# Side-chain replacements in a nanobody against an acyltransferase domain protein

The target is a UDP N-acetylglucosamine O-acyltransferase C-terminal domain-containing protein from Mesangiospermae.

Target sequence: MRALVKVGGKRLSSALSSLSSPYIRRFCSSLNSGSVHPSANVHPNAVLGQGVSIGPFCTVGSSAKVGNGCRLYPGSHIFGNTEVGERCVLLTGAIVGDDLPGRTVLGCDNVIGHHAVVGVKCQDLKYKSGDECFLDVGDNNDIREHTSIHRSSKSSDITAIGNNNLIMGSCHIAHDCKIGNNIIFANNTLLAGHVVVEIRSLRKAYQKIFMPADENSGDFEERISHVELHAELAHIPAVRSMVQSIRDSFEGKRRGICKFRHWNGS

Starting nanobody, numbered sequentially along the chain: EVQLVESGGGLVQPGGSLRLSCTASGMSFDYISFGWYRQAPGNQRELAATIYDNGATYYADSVKGRFTISRDKNTVYLQMNSLKPEDTAVYYCHLRQIYGRLGVASYWGQGTQVTVSS

Predicted complex (target, then binder):
């Protein structure tokens, strides 16, 4: 028996919620029972979760896995070895994945805007045909219209995007970029390959909570409280949002976030 | 220390079969993918087949229908049927473990020779 676990906390980010129109919410609600339009091309081997809605002229390839409650708007496509988490929305003309070797993974609650291309082959001249390339995208990202996000340039690297990012229209994230959480990219932001973008204060807070330097840093709750009271970190909106998300994950019916990660980086 | 041990190469006549294996040790095997790459003399290395951590597979067009990749825990197999002289190459096992934003750990075997000739 597969219990439907309401995660509860991974709705669209506050920025996404403020940009969401009643039309989008109303349309998604009317399709929550799931359906596959007769004009869609869904390969029999594709794995569709419960409540998935697929509009006309969509393509879902043989190696695709689409999480519960996803909505593919007309003319959106999923190619290649691609996994899309729960409640993602692909707007008209969006393309996720590539039939070339590699893998594209999107987490939950992402919105892929009109004619955005996410997880396609990089433009690096050093790319060797046949090399496997990778893209990971986390949760709650709003990837706006005409944005392009490319896979890694080689099998030993990955393009990675964290959570709760707003990537405004016509942006480009090239191969092997590492994008953190809670980042806003203005329209027409173009990143070259191997760019790292993260909020330093959020990284510092994360390290204090999940990667304590010694055993005297306190237990998990104490480490959270230290960040909440920290003179420099406590007032930063992104840090407050991260801390609130952590606390929400342990309230009520939610399963907790992993309380400790042992990181062996030197 | 991660080690990849390849076996199963050798000399075979056209139309014959070989089964390659690659066993990984010295690591946690969660979230790993295995690939078989090959390189003929004078050519670039090319991907022949991959099995991903989710069980999905990929085959190059040149081997599709003739090669089958499979996995049992930390061992990956490549069943090669209907072998052709063009399949002659050194076959390399490639293991990847993907850590998202923390990057990718990537390991290569030393290679095993496959020769298809009459």
């Amino acid at each position: 028996m597969r219990a439907l676990v309401k995660v509860g906390g991974k709705r669209l980010s506050s920025a996404l919620s403020s940009l969401s129109s009643p039309y989008i919410r109303r349309f998604c609600s009317s399709l929550n029972s799931g359906s596959v339009h007769p004009s869609a091309n869904v390969h029999p081997n594709a794995v569709l979760g419960q409540g998935v809605s697929i509009g006309p002229f969509c393509t879902v390839g043989s190696s695709a896995k689409v999480g519960n409650g996803c909505r593919l708007y007309p003319g959106s496509h999923i190619f290649g070895n691609t996994e899309v988490g729960e409640r993602c929305v692909l707007l008209t003309g969006a393309i996720v994945g590539d039939d070339l070797p590699g893998r594209t993974v999107l987490g939950c609650d992402n919105v892929i805007g009109h004619h955005a291309v996410v997880g396609v082959k990089c433009q690096d001249l050093k790319y060797k045909s046949g090399d496997e390339c990778f893209l990971d995208v986390g949760d709650n990202n709003d990837i706006r219209e005409h944005t392009s996000i490319h896979r890694s340039s080689k099998s030993s690297d990955i393009t990675a995007i964290g959570n709760n990012n707003l990537i405004m229209g016509s942006c480009h994230i090239a191969h092997d970029c590492k994008i953190g959480n809670n980042i806003i990219f203005a329209n027409n932001t173009l990143l070259a390959g191997h760019v790292v973008v993260e909020i330093r204060s959020l990284r510092k807070a994360y390290q204090k909570i999940f990667m304590p330097a010694d055993e005297n840093s306190g237990d998990f709750e104490e480490r959270i409280s230290h960040v909440e009271l920290h003179a420099e970190l406590a007032h930063i909106p992104a840090v407050r949002s991260m801390v609130q998300s952590i606390r929400d994950s342990f309230e009520g019916k939610r399963r907790g976030i992993c309380k400790f990660r042992h990181w062996n980086g030197s | 220390e991660v080690q990849l041990v390849e076996s199963g190469g050798g000399l075979v006549q056209p139309g014959g079969s070989l089964r390659l294996s690659c066993t990984a040790s010295g690591m946690s095997f969660d979230y790993i993918s295995f690939g078989w790459y090959r390189q003929a003399p004078g050519n670039q290395r090319e991907l022949a087949a991959t099995i991903y951590d989710n069980g999905a597979t990929y085959y190059a067009d040149s081997v599709k229908g003739r090669f089958t990749i499979s996995r049992d825990k930390n061992t990956v197999y490549l069943q090669m049927n209907s072998l052709k002289p063009e399949d002659t190459a050194v076959y390399y096992c490639h293991l990847r473990q993907i850590y998202g934003r923390l990057g990718v750990a990537s390991y290569w075997g030393q290679g095993t020779q496959v020769t298809v000739s009459s």

All structures and binding changes described here are computational predictions, not measurements.

## CDR2 and CDR3 around target Arg103, Glu132 and Phe134

Step 1 adds Y52F and D53T to the starting nanobody, the initial template, and is predicted to weaken binding. In the template's CDR2, Tyr52 hydrogen-bonds to target Glu132 and the Gly102 backbone while resting against Gly102 and Phe134. Its neighbor Asp53 forms a salt bridge with target Arg103. The variant cannot be placed reliably on the target, and this step alone does not show which replacement is responsible.

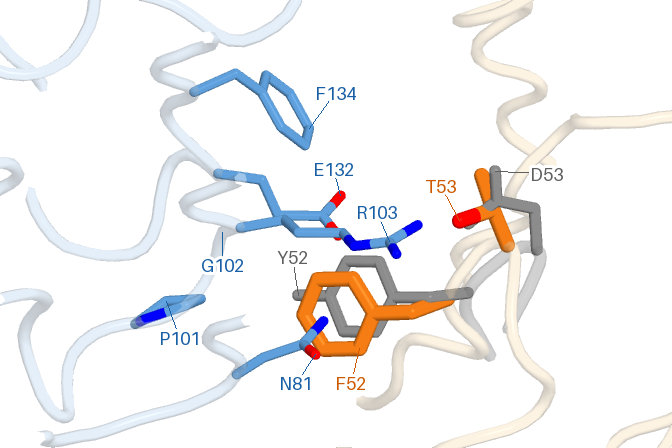
Y52F and D53T overlaid on the template's pose near target Gly102, Arg103, Glu132 and Phe134, with old side chains gray, new ones orange and target residues blue. In every panel, a dashed line is a polar contact in that particular model; a bond that most other predictions lack is treated as absent in the text.

In step 2, D53S alone makes the nanobody a worse predicted binder. Serine lacks the charge that pairs binder Asp53 with target Arg103, and no dependable pose emerges. This template appears to rely on an acidic partner for that arginine.

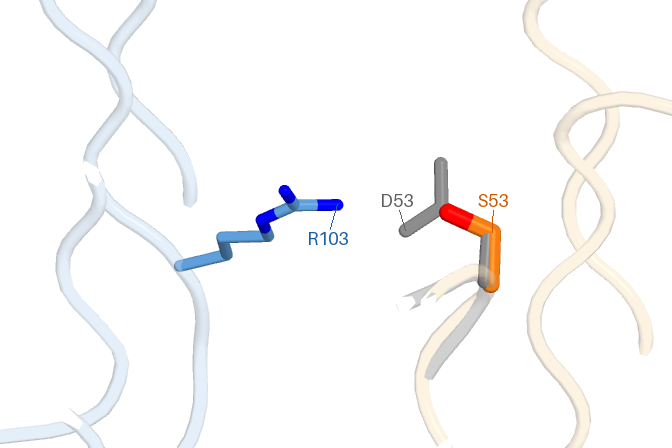
D53S overlaid on the template's pose, beside target Arg103.

The binder carrying T50M, in step 3, is expected to underperform the template. Thr50 of CDR2 lies against target Glu132 and hydrogen-bonds to it. Methionine is longer and has no hydroxyl, so it may fit poorly beside the carboxylate, although the variant's placement is too uncertain to confirm this.

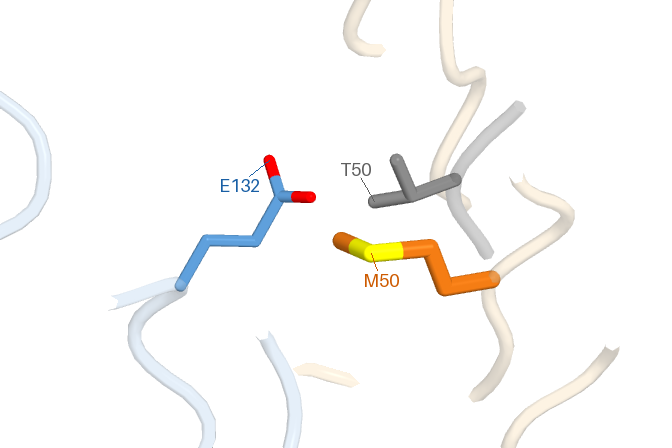
T50M beside target Glu132.

For the R96K variant of step 4, predicted affinity falls. Arg96 of CDR3 forms a salt bridge with target Glu132 and touches Phe134 and Ser155. Lysine keeps the positive charge yet yields no reliable complex, suggesting that arginine's reach or its broad hydrogen-bonding group matters beyond charge alone.

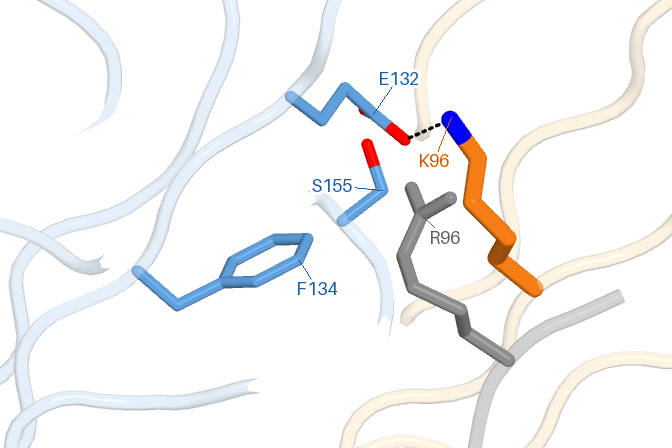
R96K with target Glu132, Phe134 and Ser155.

Adding Y52R in step 5 is expected to make binding weaker. A flexible cation replaces the tyrosine that sits against target Gly102 and Phe134, and the binding mode becomes uncertain. Arginine could in principle pair with target Glu132, but that apparently does not make up for the ring and its hydroxyl.

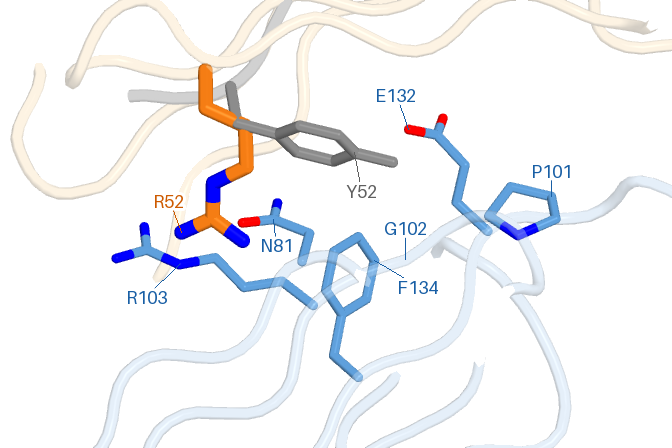
Y52R overlaid on the template's pose, near target Gly102, Arg103, Glu132 and Phe134.

In step 6, Y52F on its own worsens predicted binding. Phenylalanine retains the ring but lacks the hydroxyl available for bonding to target Glu132 and the Gly102 backbone. Even this small change leaves no trustworthy pose, which points to the hydroxyl as an important part of binder Tyr52.

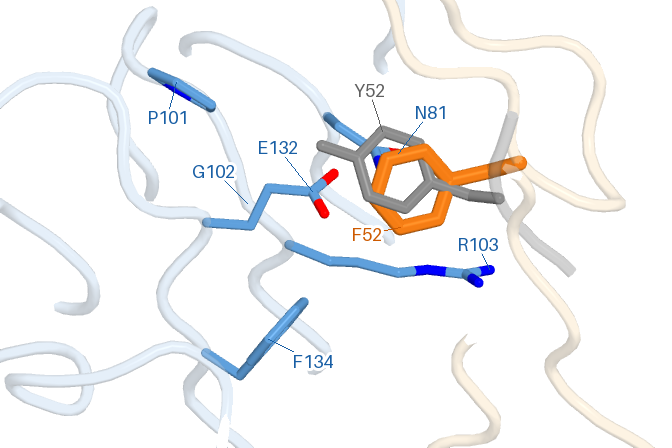
Y52F with target Gly102, Glu132 and Phe134.

With T50Y, in step 7, the binder is predicted to fall short of the template. Tyrosine offers a hydroxyl, as threonine does to target Glu132, but carries it much farther from the backbone. The complex is again poorly defined. Together with T50M, this suggests that binder position 50 has little room for a large side chain.

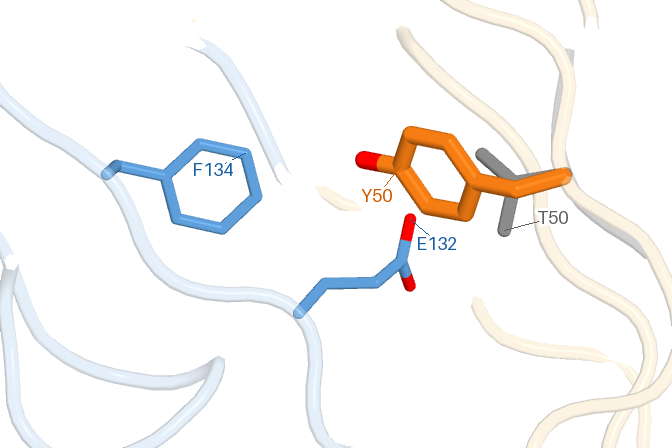
T50Y overlaid on the template's pose, near target Glu132 and Phe134.

For the I98M variant of step 8, computed affinity stays about level. Methionine at this CDR3 position lies against target Phe134, as isoleucine does. The pose shifts, so that binder Arg101 gains packing and a salt bridge with target Asp136 while binder Ser106 loses touch with target Ser156. These changes may offset one another, and the starting nanobody remains the template.

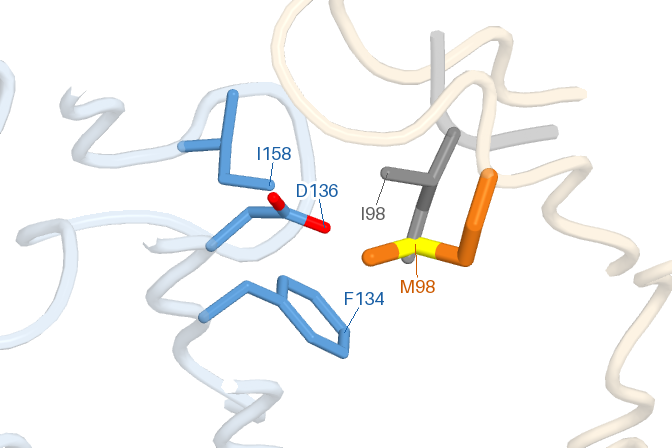
I98M with target Phe134, Asp136 and Ile158.

Introducing Y52N in step 9 is predicted to weaken binding. Asparagine can form hydrogen bonds, but it is probably too short to reproduce tyrosine's contacts with target Gly102, Glu132 and Phe134, and no convincing pose results. The phenylalanine, arginine and asparagine variants together imply that binder position 52 needs both the ring and the hydroxyl.

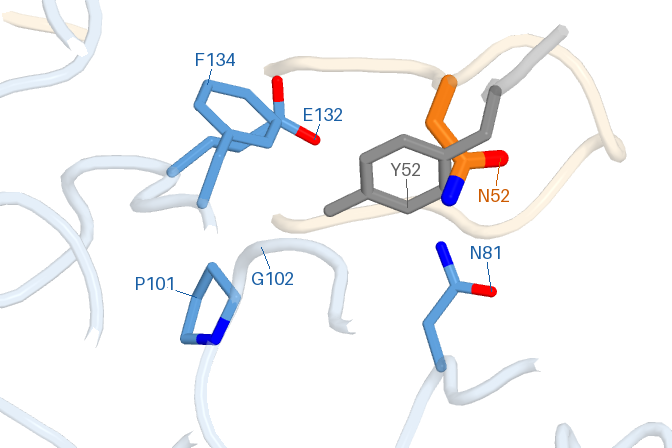
Y52N with target Gly102, Glu132 and Phe134.

## The loops at target Ser63 and Ser156

In step 10, A56N and Q97L together improve predicted binding. Ala56 of CDR2 only grazes target Asn81, whereas Asn56 packs against it and hydrogen-bonds both to it and to the backbone of target Ser63. An amide, able to donate and accept hydrogen bonds, suits this polar patch. Position 97 in CDR3 makes no persistent target contact as either glutamine or leucine.

The pose also shifts. Binder Ile32 meets target Phe134, binder Asn54 touches and hydrogen-bonds to target Glu83, and binder Thr50 loses its hydrogen bond to target Glu132. The contacts offer an explanation involving Asn56, but neither replacement is tested alone, so the gain belongs to the pair. Both enter the template.

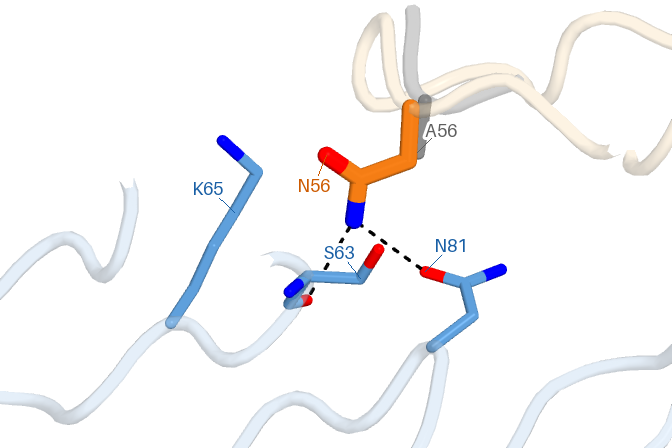
A56N with target Ser63, Lys65 and Asn81.

The binder carrying S106A, in step 11, is predicted to outperform this new template. Ser106 of CDR3 makes only marginal contact with target Ser155 and Ser156, while alanine settles against Ser156. A methyl group may fit better here than a hydroxyl with no steady partner on the target. Elsewhere, binder Asn54 loses its contacts with target Glu83, and binder Arg96 loses its salt bridge to target Glu132, so the contacts explain the gain only in part. S106A is carried forward.

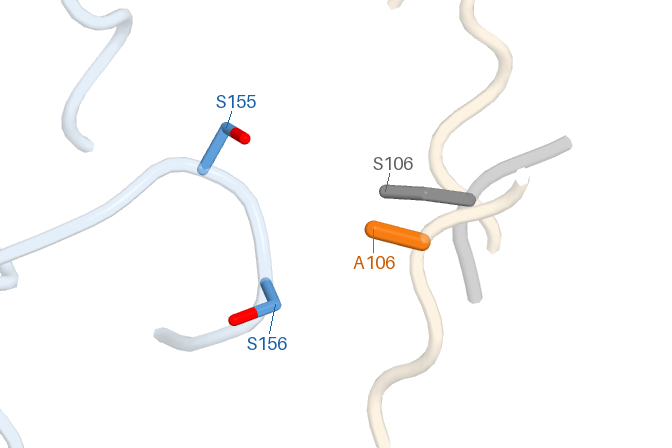
S106A with target Ser155 and Ser156.

## CDR1 opposite target Arg103

For the I32D variant of step 12, predicted affinity rises. Ile32 of CDR1 rests against target Arg103 and Phe134, and aspartate exchanges that packing for a salt bridge with Arg103. Charge pairing plausibly suits the arginine better than a hydrocarbon neighbor does. As the pose adjusts, framework Tyr37 of the binder packs against target Glu132, binder Asn54 recovers its contacts with target Glu83, and binder Arg96 stops packing against target Ser155. I32D joins the template.

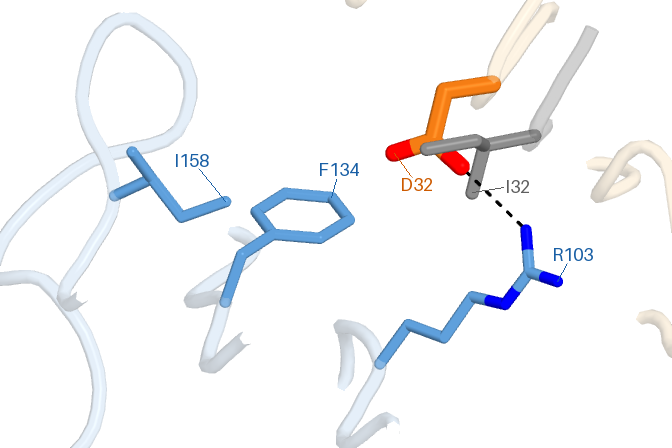
I32D with target Arg103, Phe134 and Ile158.

## CDR3 along target Ser155 to Ile179

Adding R96N and G103A in step 13 is expected to make binding weaker. In the current template, Arg96 lies against target Phe134 and hydrogen-bonds to the backbones of Ser155 and Asp157. Asparagine keeps the Phe134 and Ser155 contacts but not the bond to Asp157. Binder position 103 has no lasting target contact before or after.

Binder Tyr37, Gln44 and Tyr52 also lose packing against target Glu132, Lys128 and Phe134, respectively, although binder Leu102 gains contact with target Lys178. A need for arginine's reach would agree with R96K, but G103A could also contribute by restricting the loop. Neither replacement is kept.

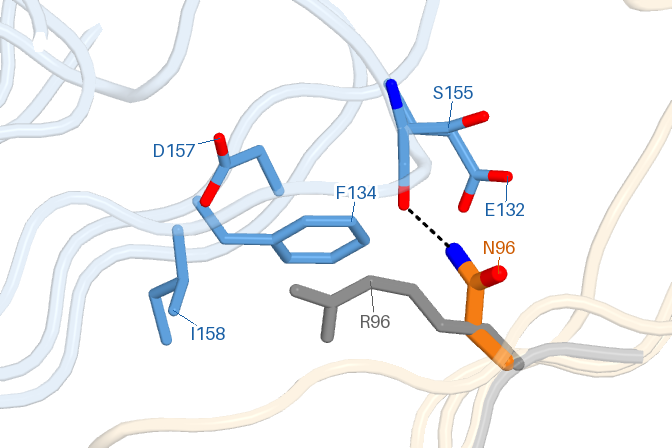
R96N with target Phe134, Ser155 and Asp157.

In step 14, L102Y makes the nanobody a better predicted binder. Leu102 of CDR3 merely brushes target Ile158, Ala160 and Lys178. Tyrosine packs against Ala160 and Lys178 and hydrogen-bonds to the backbone of target Ile179. Its ring probably covers this surface more fully while adding a polar contact that a leucine side chain cannot make. The pose shifts, and binder Tyr37 gains a hydrogen bond to the backbone of target Glu132. This variant becomes the template.

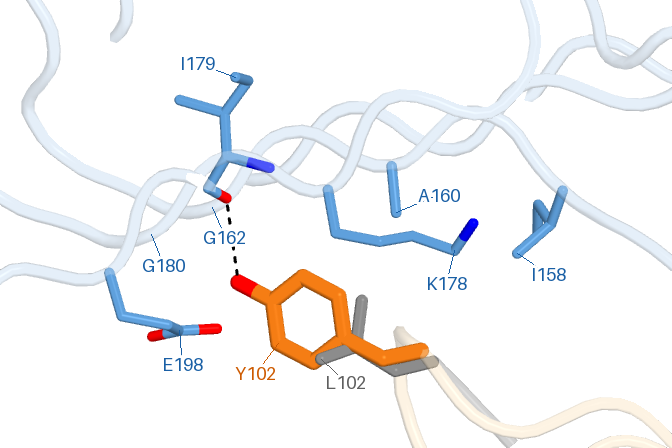
L102Y with target Ile158, Ala160, Lys178 and Ile179.

## Contacts at target Pro101, Arg103 and Asp136

With Y58K, in step 15, the binder is predicted to underperform the template by a wide margin. Tyr58 of CDR2 lies against target Pro101, and aromatic rings often pair favorably with proline. Lysine substitutes a flexible, charged chain for that flat surface, and no reliable complex is obtained. The ring contact may therefore be an important support for the interface.

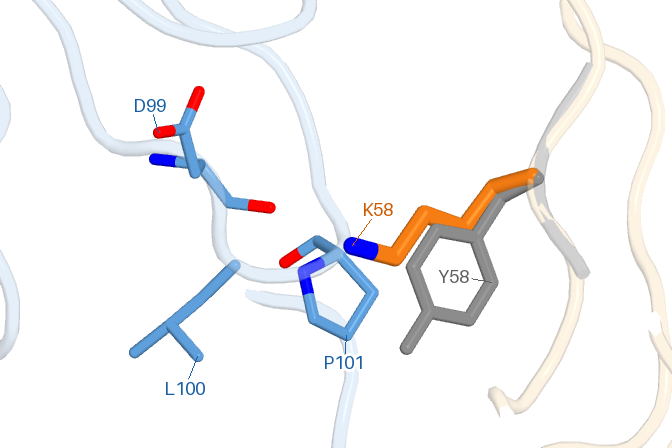
Y58K overlaid on the template's pose, near target Asp99, Leu100 and Pro101.

For D53S, tried on the current template in step 16, modelled affinity stays about level. The salt bridge from binder Asp53 to target Arg103 gives way to a hydrogen bond from serine. The same replacement is unfavorable in step 2, and one plausible difference is that binder Asp32 now also supplies a negative charge to Arg103, although other intervening changes may contribute. The template retains Asp53.

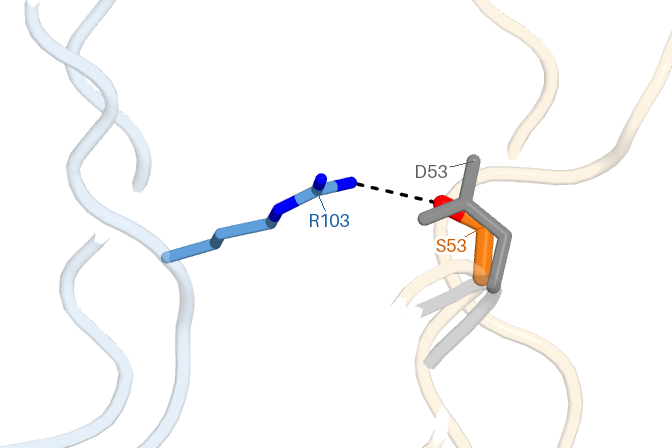
D53S beside target Arg103, with the template overlaid on the variant's pose.

Adding I98R in step 17 is expected to leave binding essentially unchanged. Binder Ile98 no longer holds a consistent target contact in this template. Arginine forms a salt bridge with target Asp136 and touches Ile158, but binder Arg101 loses its packing against Asp136. The arginines may compete for the same acidic partner, leaving little net benefit. The replacement is not adopted.

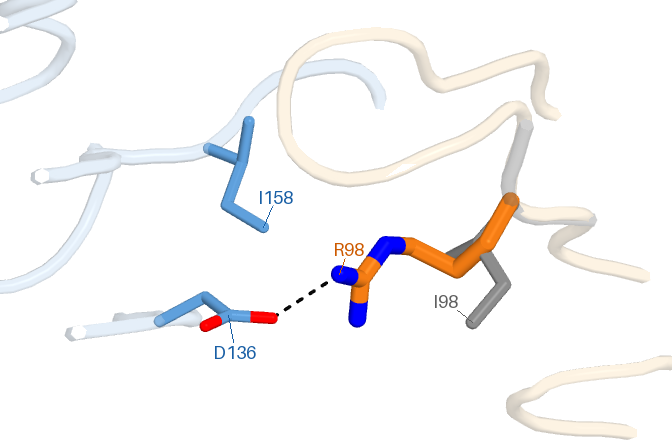
I98R near target Asp136 and Ile158, with the template overlaid on the variant's pose.

## The interface as a whole

The best design is the template established in step 14, carrying I32D, A56N, Q97L, L102Y and S106A. Its interface is modelled with confidence, and it is predicted to bind far better than the starting nanobody.

Final sequence: EVQLVESGGGLVQPGGSLRLSCTASGMSFDYDSFGWYRQAPGNQRELAATIYDNGNTYYADSVKGRFTISRDKNTVYLQMNSLKPEDTAVYYCHLRLIYGRYGVAAYWGQGTQVTVSS

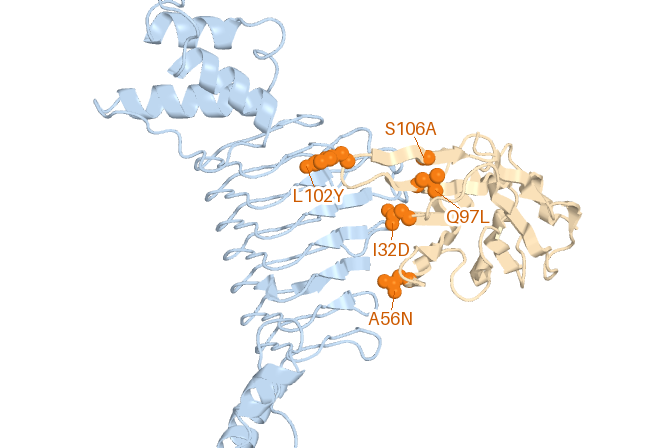
The final complex, with the target pale blue, the binder pale orange and side chains that differ from the start as orange spheres.

The predictions favor a binder that keeps Tyr52 against target Gly102, Glu132 and Phe134, Tyr58 against target Pro101, and Arg96 between target Phe134 and the backbones of Ser155 and Asp157. Binder Ser33, Tyr37 and Leu47 also surround target Glu132, though they are not varied here. Target Arg103 appears to want an acidic partner: aspartate is favored at binder position 32, and in a template that has it, position 53 accepts either aspartate or serine.

Around this center, the predictions favor tyrosine at binder position 102 to reach target Ala160, Lys178 and Ile179, and a small nonpolar alanine at 106 against target Ser156. Asparagine at 56, tested only alongside Leu97, supplies hydrogen bonds to target Ser63 and Asn81. The predictions disfavor bulky residues at binder position 50, loss of the ring or hydroxyl at 52, lysine at 58 and, probably, shorter substitutes for arginine at 96. Neither methionine nor arginine at 98 brings a predicted gain, even when a new salt bridge forms.